Mutations in a minibinder designed against bacterial SsrA-binding protein

Target, SsrA-binding protein: MNDRIVGRNRKALFKYQIMSRIEAGLVLKGSEVKSLRGGHVGFEDSYAIIRNGEVFLRSLHIAGYDKARGGGHDPVAERKLLLKRHEIRKLEQKVLQKGVTLIPMTVYFKDGWAKVELALATGKRKYDKRRAIMEREQKRDLARVQKMKKRWTG

Starting binder, 67 residues: EEEILATLLLESNGKEYIVQAVQDEGETDVYYYVVHIDEEDVPADEEEFEELKRRFREKVREFYEDQ

In silico complex, binder last:
């Protein structure tokens, strides 16, 4: 039984506001499966893109496997993700919105599949900080701008 | 060059196997590799190969099945 979590993107919740999540299959070379079985995954700077109706996971680090026949793999290779066509169409529409990106949250094995949980996300700290600052600055700036205009036009 | 269409990690008789479907560029035929994960590309015996290929094909079909 062989369902198991390989790794979680622990920093994602500090960086992003999560809108929704979707499960995708992860297409791997044999050497990549061996490394993931050992828990050797890194999420820093990883994200997914949609290109020509297909979804690709970029910059996910899967450590090299020294014993691999056939030369192993590039640890940061771009990897194809498997989703149903209607799921891809929904994601395409949502990622067209400004500031929306696809972030890998978890890599795991389930029912024989190597899978990744993708999150549709926006920049949480940047978005929340900018919104809160803008609301305070708009109120203060409107009051200050009116006073400054009267003083400076003299 | 080969394109990997899907990869699964399947268990049979207490052993884990990497099962892959691959297709050479420009060809329509699909080939299956079934190798024990802890051994260098040694294929499963014929009986395990056919069983794991059958389970692989079922799981891939279920993945894409529409509701």
């Amino acid at each position: 039984m062989n369902d198991r979590i390989v790794g979680r993107n622990r920093k994602a919740l500090f960086k992003y506001q999560i809108m929704s999540r979707i499960e995708a299959g992860l297409v791997l070379k044999g050497s990549e499966v061996k490394s993931l079985r050992g828990g050797h995954v890194g999420f820093e700077d990883s994200y997914a893109i949609i290109r020509n109706g297909e979804v690709f996971l970029r910059s996910l680090h899967i450590a090299g496997y020294d014993k691999a026949r056939g030369g192993g793999h590039d640890p940061v290779a771009e990897r194809k993700l498997l989703l149903k066509r209607h799921e891809i169409r929904k994601l395409e529409q949502k990622v067209l919105q400004k500031g929306v990106t696809l972030i890998p949250m978890t890599v795991y094995f389930k029912d024989g599949w190597a899978k990744v949980e993708l999150a549709l996300a926006t920049g949480k700290r940047k978005y929340d900080k900018r919104r809160a600052i803008m609301e305070r600055e708009q109120k203060r700036d409107l009051a200050r701008v009116q006073k400054m205009k009267k003083r400076w036009t003299g | 060059e080969e394109e990997i269409l899907a990869t699964l990690l399947l268990e049979s008789n207490g052993k884990e196997y990497i099962v892959q479907a691959v297709q050479d560029e420009g060809e329509t035929d699909v080939y299956y590799y079934v190798v024990h994960i802890d051994e260098e590309d040694v294929p499963a015996d014929e009986e395990e190969f056919e069983e794991l290929k059958r389970r692989f094909r079922e799981k891939v079909r279920e993945f894409y099945e529409d509701q």

The site combined a nonpolar stretch of the target, including Val27, Leu28, Val33, Leu82, Leu83, Phe109 and Trp113, with basic residues such as Lys34, Arg37 and Lys80. The binder met it with two strands, an acidic loop and a helix. All structures and outcomes here were computed rather than measured, so every effect on binding should be read as a prediction.

The first design was L9M+E40A. Binder Leu9 had rested against target Val33 and Phe109, with a backbone hydrogen bond to Gly112, and binder Glu40 had formed a salt bridge with target Arg69. Predicted binding was reduced. Met9 kept the leucine's contacts and added target Arg37, but Ala40 had no stable partner and the binder shifted. The lost charge pair may have been responsible, although the more flexible methionine could also have contributed.

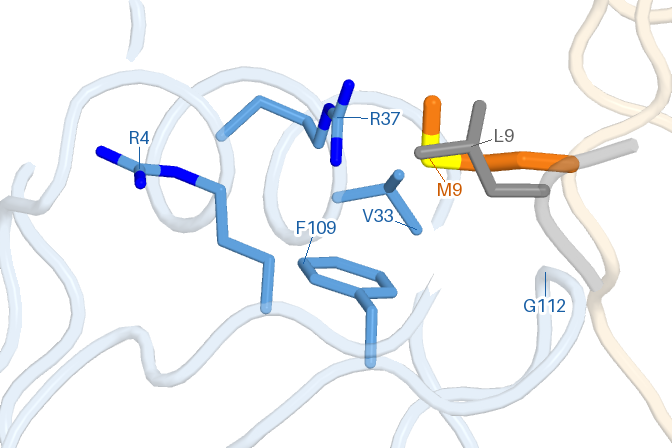
L9M among target Arg4, Val33, Arg37, Phe109 and Gly112, with the old side chain gray, the new one orange and target residues blue. Here and below, any dashes link polar atoms that lie close in one sampled model; only those that persist from model to model count as bonds in the text.

E16L+E40D changed two binder glutamates: Glu16 had paired with target Arg4 and Arg37, and Glu40 with target Arg69. The combination was predicted to be very harmful. No reliable bound arrangement emerged. Removing one negative charge and shortening the reach of another plausibly left these arginines poorly matched.

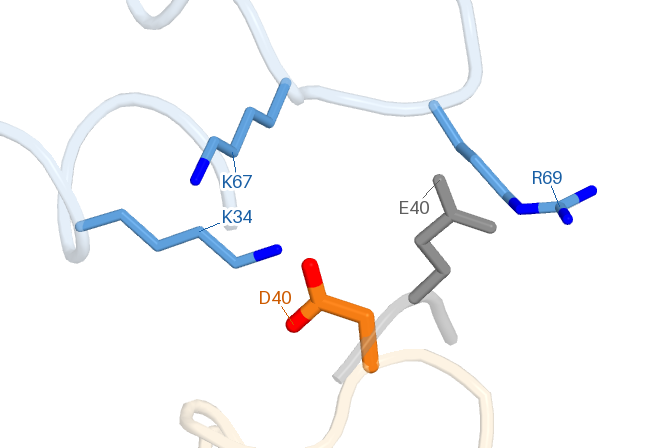
E40D laid onto the parent's pose, with target Lys34, Lys67 and Arg69.

Next came E3R+F63L. Binder Glu3 had grazed target Lys80, while Phe63, on the binder's helix, had nestled among target Gly25, Leu82, Leu83 and Trp113. This design was far inferior by the score, and its placement was uncertain. Leucine may have underfilled the space left by the ring, and arginine brought a positive charge toward a lysine.

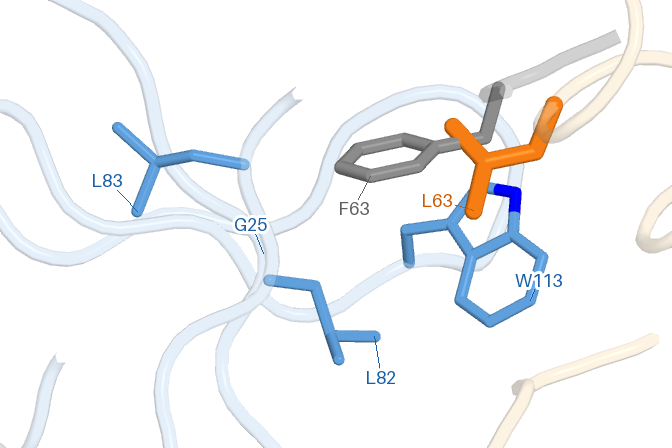
F63L with target Gly25, Leu82, Leu83 and Trp113.

E3Q+F63L put an uncharged residue at the position near target Lys80 and again replaced the ring beside target Trp113. Predicted binding was greatly reduced, with no dependable pose. Repulsion from binder Arg3 could not explain both results, so suspicion fell on the shared F63L, though both designs also removed Glu3.

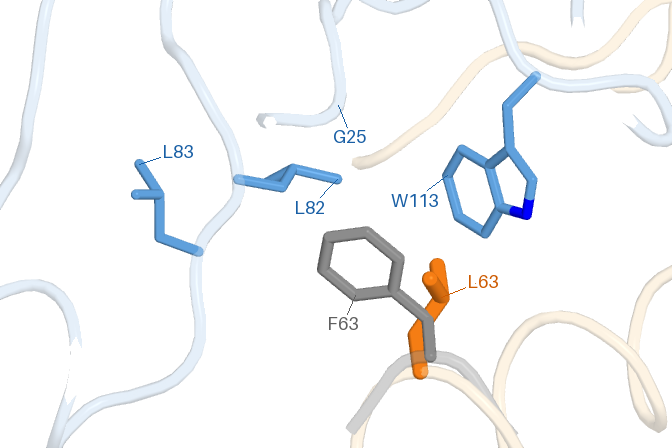
F63L overlaid on the parent's pose, beside target Gly25, Leu82, Leu83 and Trp113.

In D38H+E65N, the binder's loop residue Asp38 had been salt-bridged to target Arg37, and its helix residue Glu65 had just reached target Lys84. The pair was predicted to be strongly deleterious. The complex could not be modeled with confidence. Histidine is mostly uncharged at neutral pH, so the loss of two acids facing basic residues was a likely cause.

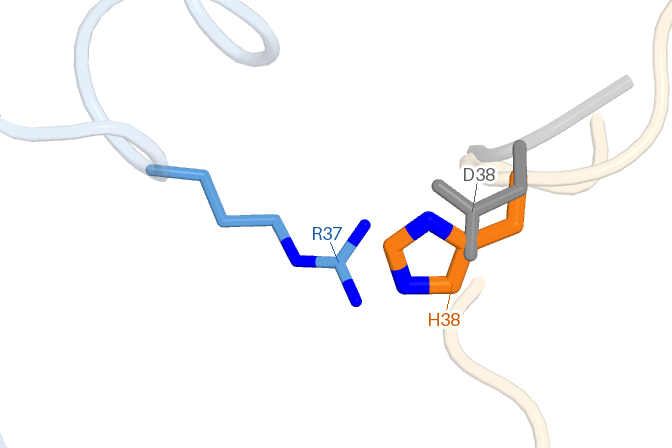
D38H laid onto the parent's pose, with target Arg37.

I4K+E40D altered binder Ile4, which had lain against target Val27 and Lys29, and the glutamate paired with target Arg69. Predicted binding was sharply reduced, and the pose was unresolved. A lysine beside target Lys29 could have traded nonpolar contact for repulsion, but E40D had now appeared in two large declines and could not be excluded.

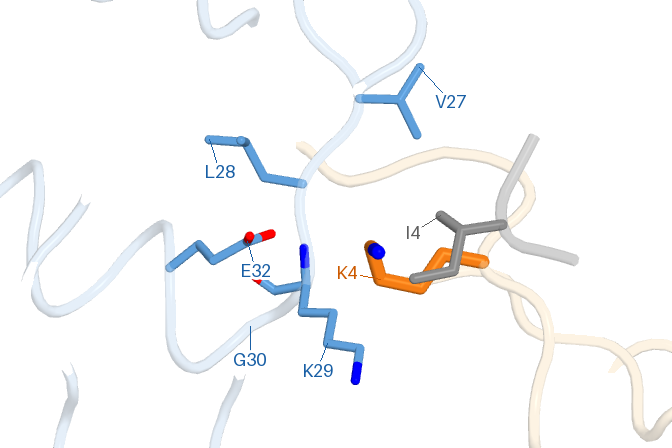
I4K with target Val27, Leu28, Lys29, Gly30 and Glu32.

L9S+K59Y replaced the leucine touching target Val33 and Phe109, along with binder Lys59, which had hydrogen-bonded to the backbone of target Asp111. The score placed this design far below the parent sequence. No trustworthy contacts could be assigned. Small, polar serine probably left a nonpolar patch uncovered, and tyrosine may not have reproduced the lysine's bond.

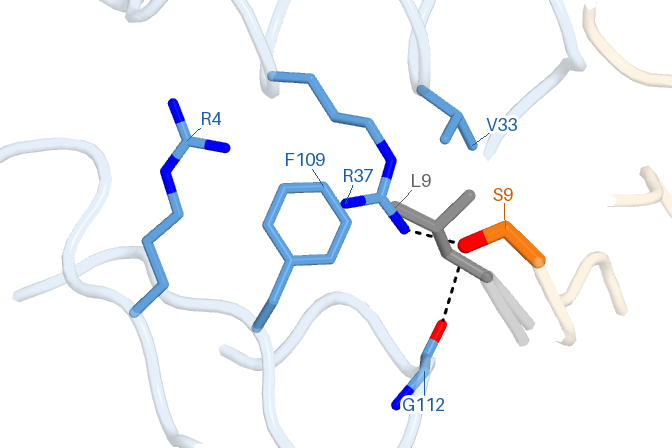
L9S with target Arg4, Val33, Arg37, Phe109 and Gly112.

E27K+E39D involved two binder loops. Glu27 had made no lasting contact, and Glu39 had brushed target Lys34. Predicted binding was improved, and this design became the parent sequence. Neither new residue engaged the target steadily. Elsewhere, binder Glu3 gained a salt bridge to target Lys80, and binder Glu11 lost a hydrogen bond to target Met1. Contacts at the mutated positions did not explain the gain.

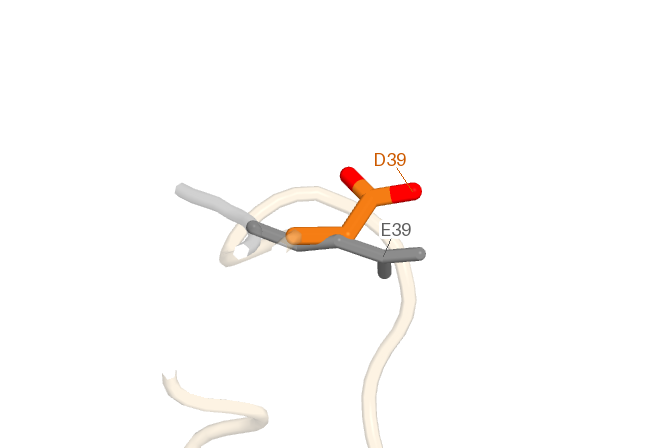
E39D, with no target residue near enough to be drawn.

D29E+D66N followed. Binder Asp29 had lacked a regular partner, and Asp66 had lightly touched target Lys84 and His86. The mutations were predicted to be harmful. Asn66 settled against target Lys84, and the binder moved, bringing its Leu5 and Ala6 onto target Trp152. Losing a charge near the lysine or changing the pose may have outweighed the added contacts.

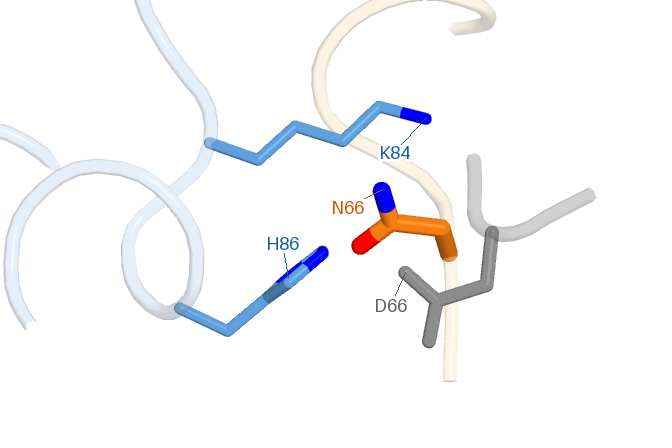
D66N with target Lys84 and His86, the parent binder laid onto the new pose.

Q20L+V35E changed the binder's second and third strands. Gln20 had hydrogen-bonded to the backbone of target Leu28, whereas Val35 had held no steady contact. The result was superior by the score and was carried forward as the parent sequence. Leu20 leaned on target Lys29, and Glu35 approached target Gly30 and Lys34. In the shifted pose, binder Asp39 gained a salt bridge to target Lys34 and a hydrogen bond to Tyr65, while binder Asp38 and Glu40 lost salt bridges. Either the leucine's packing or the rearranged charge pairs could have supplied the benefit.

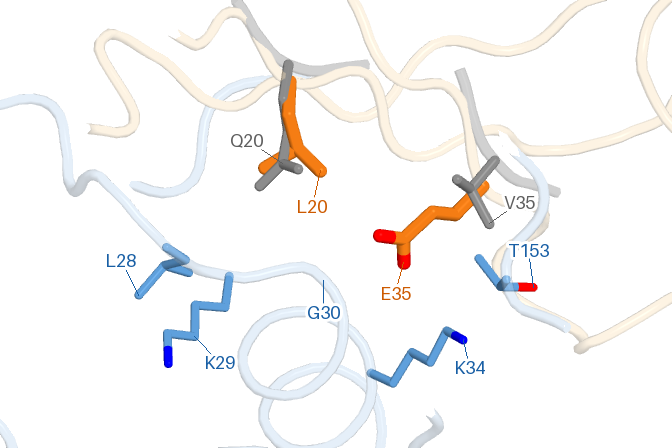
Q20L+V35E with target Leu28, Lys29, Gly30, Lys34 and Thr153, the previous binder laid onto the new pose.

R61E+D66N reversed the charge of binder Arg61, which had no persistent target contact, and neutralized the aspartate near target Lys84 and His86. Predicted binding was reduced. Asn66 made a backbone hydrogen bond with target Lys84, and binder Phe63 lost touch with target Gly25. These small differences offered no clear explanation.

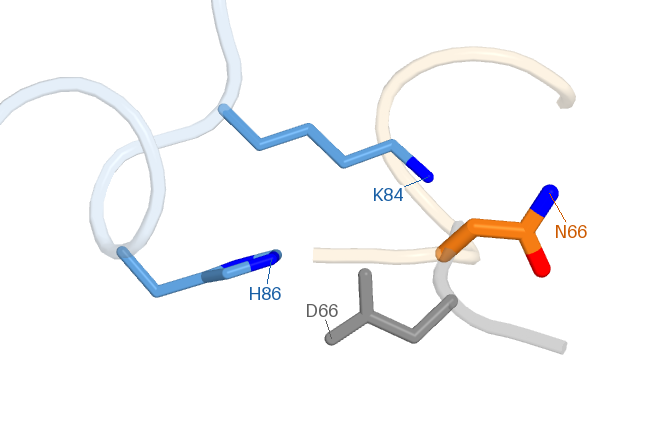
D66N with target Lys84 and His86.

F56A+D66N combined the same mutation near target Lys84 with removal of a ring on the binder's helix that had not steadily touched the target. The effect was predicted to be about neutral, and the parent sequence stayed. Asn66 only skimmed the lysine. As the pose shifted, binder Glu16 and Asp38 regained salt bridges to target Arg4 and Arg37, while binder Val60 left target Trp113, so gains and losses may have canceled.

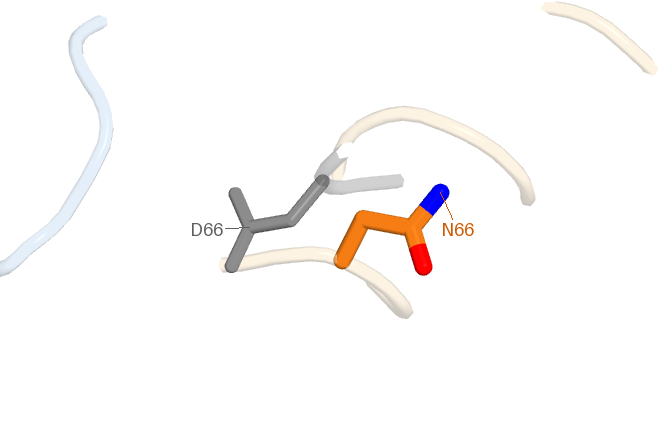
D66N with the parent binder laid onto the new pose and no target residue close enough to draw.

In I18E+E46D, binder Ile18 had covered Gly30, Val33 and Lys34 on a target helix, and binder Glu46 had no regular partner. Predicted binding was greatly reduced. The binder could not be placed reliably. Burying a carboxylate against valine and glycine probably cost more than any attraction to the lysine could repay.

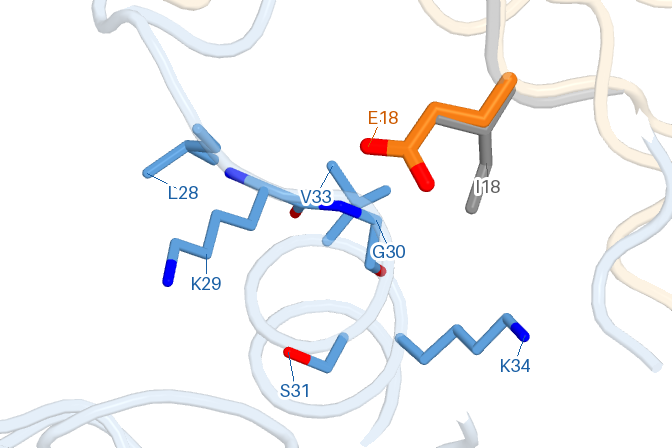
I18E laid onto the parent's pose, with target Leu28, Lys29, Gly30, Ser31, Val33 and Lys34.

E3R+L20Q changed binder Glu3, which had paired with target Lys80 while lying near target Glu54, and restored glutamine where Leu20 had met target Lys29. The design was far inferior by the score. Arg3 found no stable partner, and Gln20 recovered its hydrogen bond to the backbone of target Leu28. That bond apparently did not make up for the lost salt bridge and nonpolar contact, whose effects could not be separated.

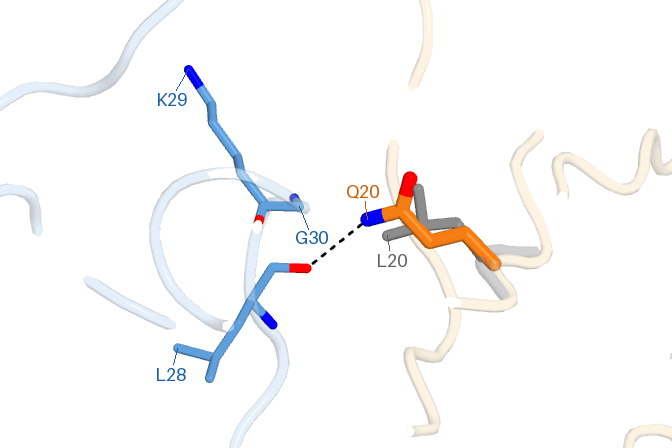
L20Q with target Leu28, Lys29 and Gly30.

V34I+F63D enlarged binder Val34, which had no steady target contact, and replaced the ring lying against target Gly25, Leu82, Leu83 and Trp113. Together they were predicted to be highly deleterious. Ile34 remained unengaged, the pose shifted, and Asp63 hydrogen-bonded to target Trp113 but lost the ring's packing. Like the F63L designs, this suggested that the patch preferred a large aromatic side chain.

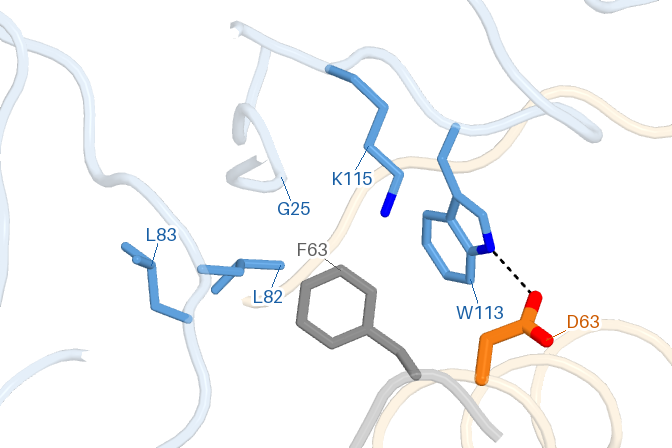
F63D with target Gly25, Leu82, Leu83, Trp113 and Lys115.

T7Y+L8F placed two rings on the binder's first strand. Thr7 had touched target Leu28 and hydrogen-bonded to its backbone, and Leu8 had sat against target Gly112 and Trp113. Predicted binding was severely reduced, leaving no credible pose. The strand may have run too close to the target to accommodate the extra bulk.

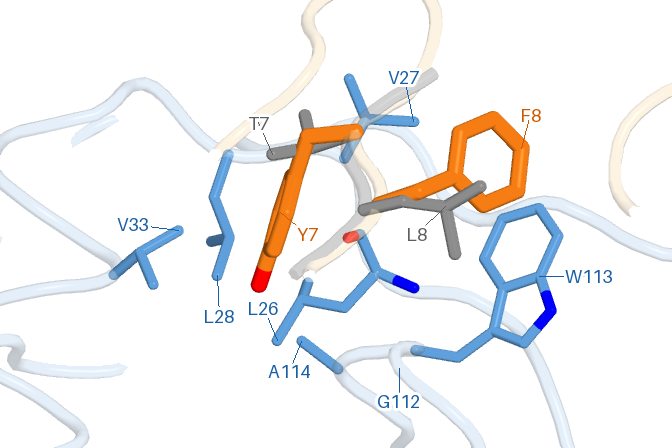
T7Y+L8F laid onto the parent's pose, with target Leu26, Val27, Leu28, Val33, Gly112, Trp113 and Ala114.

H36P+I37L lay where the binder's third strand entered the acidic loop. His36 had made glancing contact with target Lys34, and Ile37 had rested on target Arg37. The pair was predicted to be beneficial and joined the parent sequence. Pro36 still hardly reached the lysine, but Leu37 lay against both target Lys34 and Arg37. Leucine may have fitted their hydrocarbon stems better, and proline may have stiffened the start of the loop.

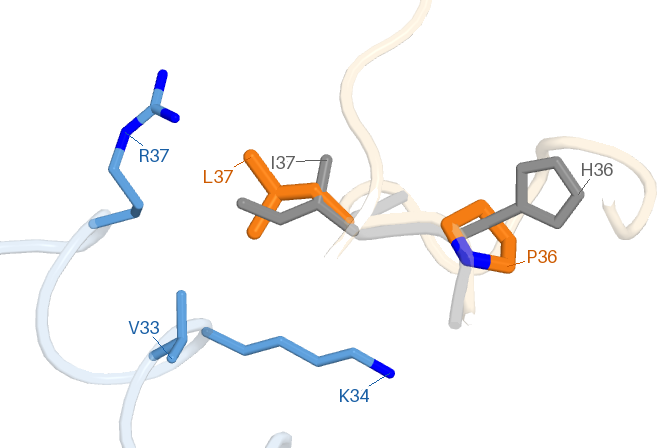
H36P+I37L with target Val33, Lys34 and Arg37.

I4L+T7V kept both side chains about the same size. Binder Ile4 had contacted target Val27 and Lys29, and Thr7 had bonded to the backbone of target Leu28. Predicted binding was greatly reduced. Both new residues touched target Val27 and Leu28, and Leu4 retained target Lys29, but the hydrogen bond was gone. Valine lacks threonine's hydroxyl, so an unsatisfied backbone group was a plausible cause, although leucine also favors strands less than isoleucine does.

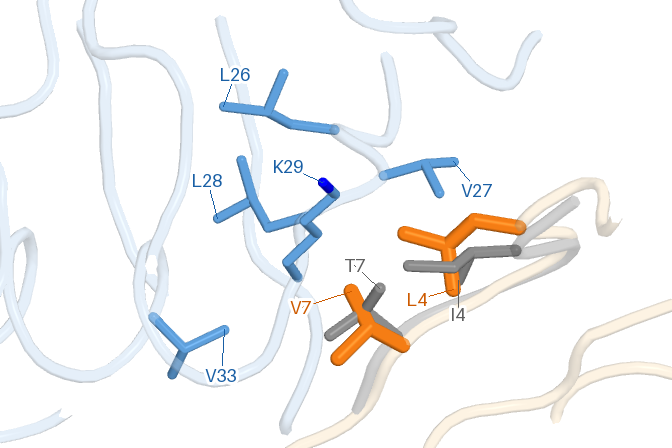
I4L+T7V with target Leu26, Val27, Leu28, Lys29 and Val33.

Y31R+K53R changed binder Tyr31 on the third strand and Lys53 on the helix, neither of which had consistently touched the target. Predicted binding was essentially unchanged, and the parent sequence was retained. Neither arginine formed a lasting contact, which probably explained the lack of effect.

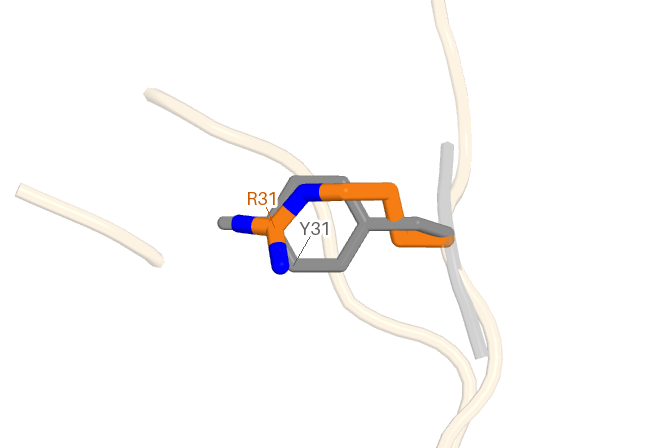
Y31R, with no target residue near enough to be drawn.

The best design overall carried E27K+E39D, Q20L+V35E and H36P+I37L. It was far superior to the start by the score, and its interface was predicted with confidence.

Final binder: EEEILATLLLESNGKEYIVLAVQDEGKTDVYYYVEPLDDEDVPADEEEFEELKRRFREKVREFYEDQ

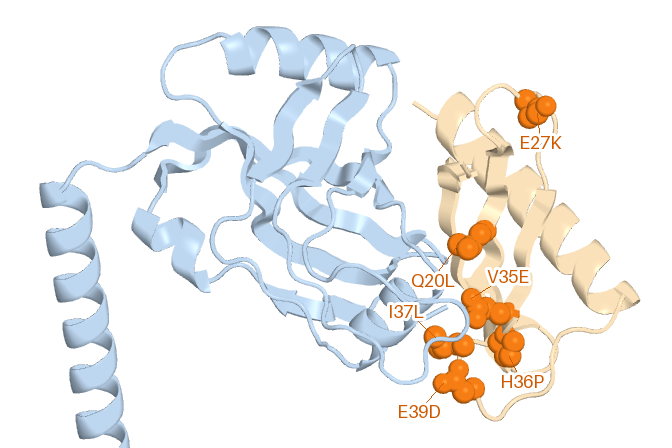
The final complex, with the target pale blue, the binder pale orange and side chains that differ from the start as orange spheres.

The predictions favored a binder with a closely fitting first strand: isoleucine at position 4 against target Val27 and Lys29, a small hydrogen-bonding residue at 7 for the backbone of target Leu28, and leucines at 8 and 9 around target Phe109, Gly112 and Trp113. They also favored a nonpolar residue at 18 over target Val33 and an aromatic ring at 63 against target Leu82, Leu83 and Trp113. Nearby, binder Val60 added contact with that tryptophan, and binder Lys59 bonded to the backbone of target Asp111.

Around this center, the predictions favored acids facing the target's basic residues: binder Glu3 for Lys80, Glu16 for Arg37, and Glu35 and Asp39 for Lys34, with binder Leu37 lying along the latter two target side chains. Binder Leu20, Lys27 and Pro36 arrived in helpful pairs but held no steady contact in the final model. Because every design changed two residues, preferences at single positions remained inferences. On that evidence, the changes to avoid were placing charged or small polar residues on the nonpolar patches, adding bulk to the first strand, removing the hydroxyl at 7 or the ring at 63, and stripping acids from beside the target's lysines and arginines.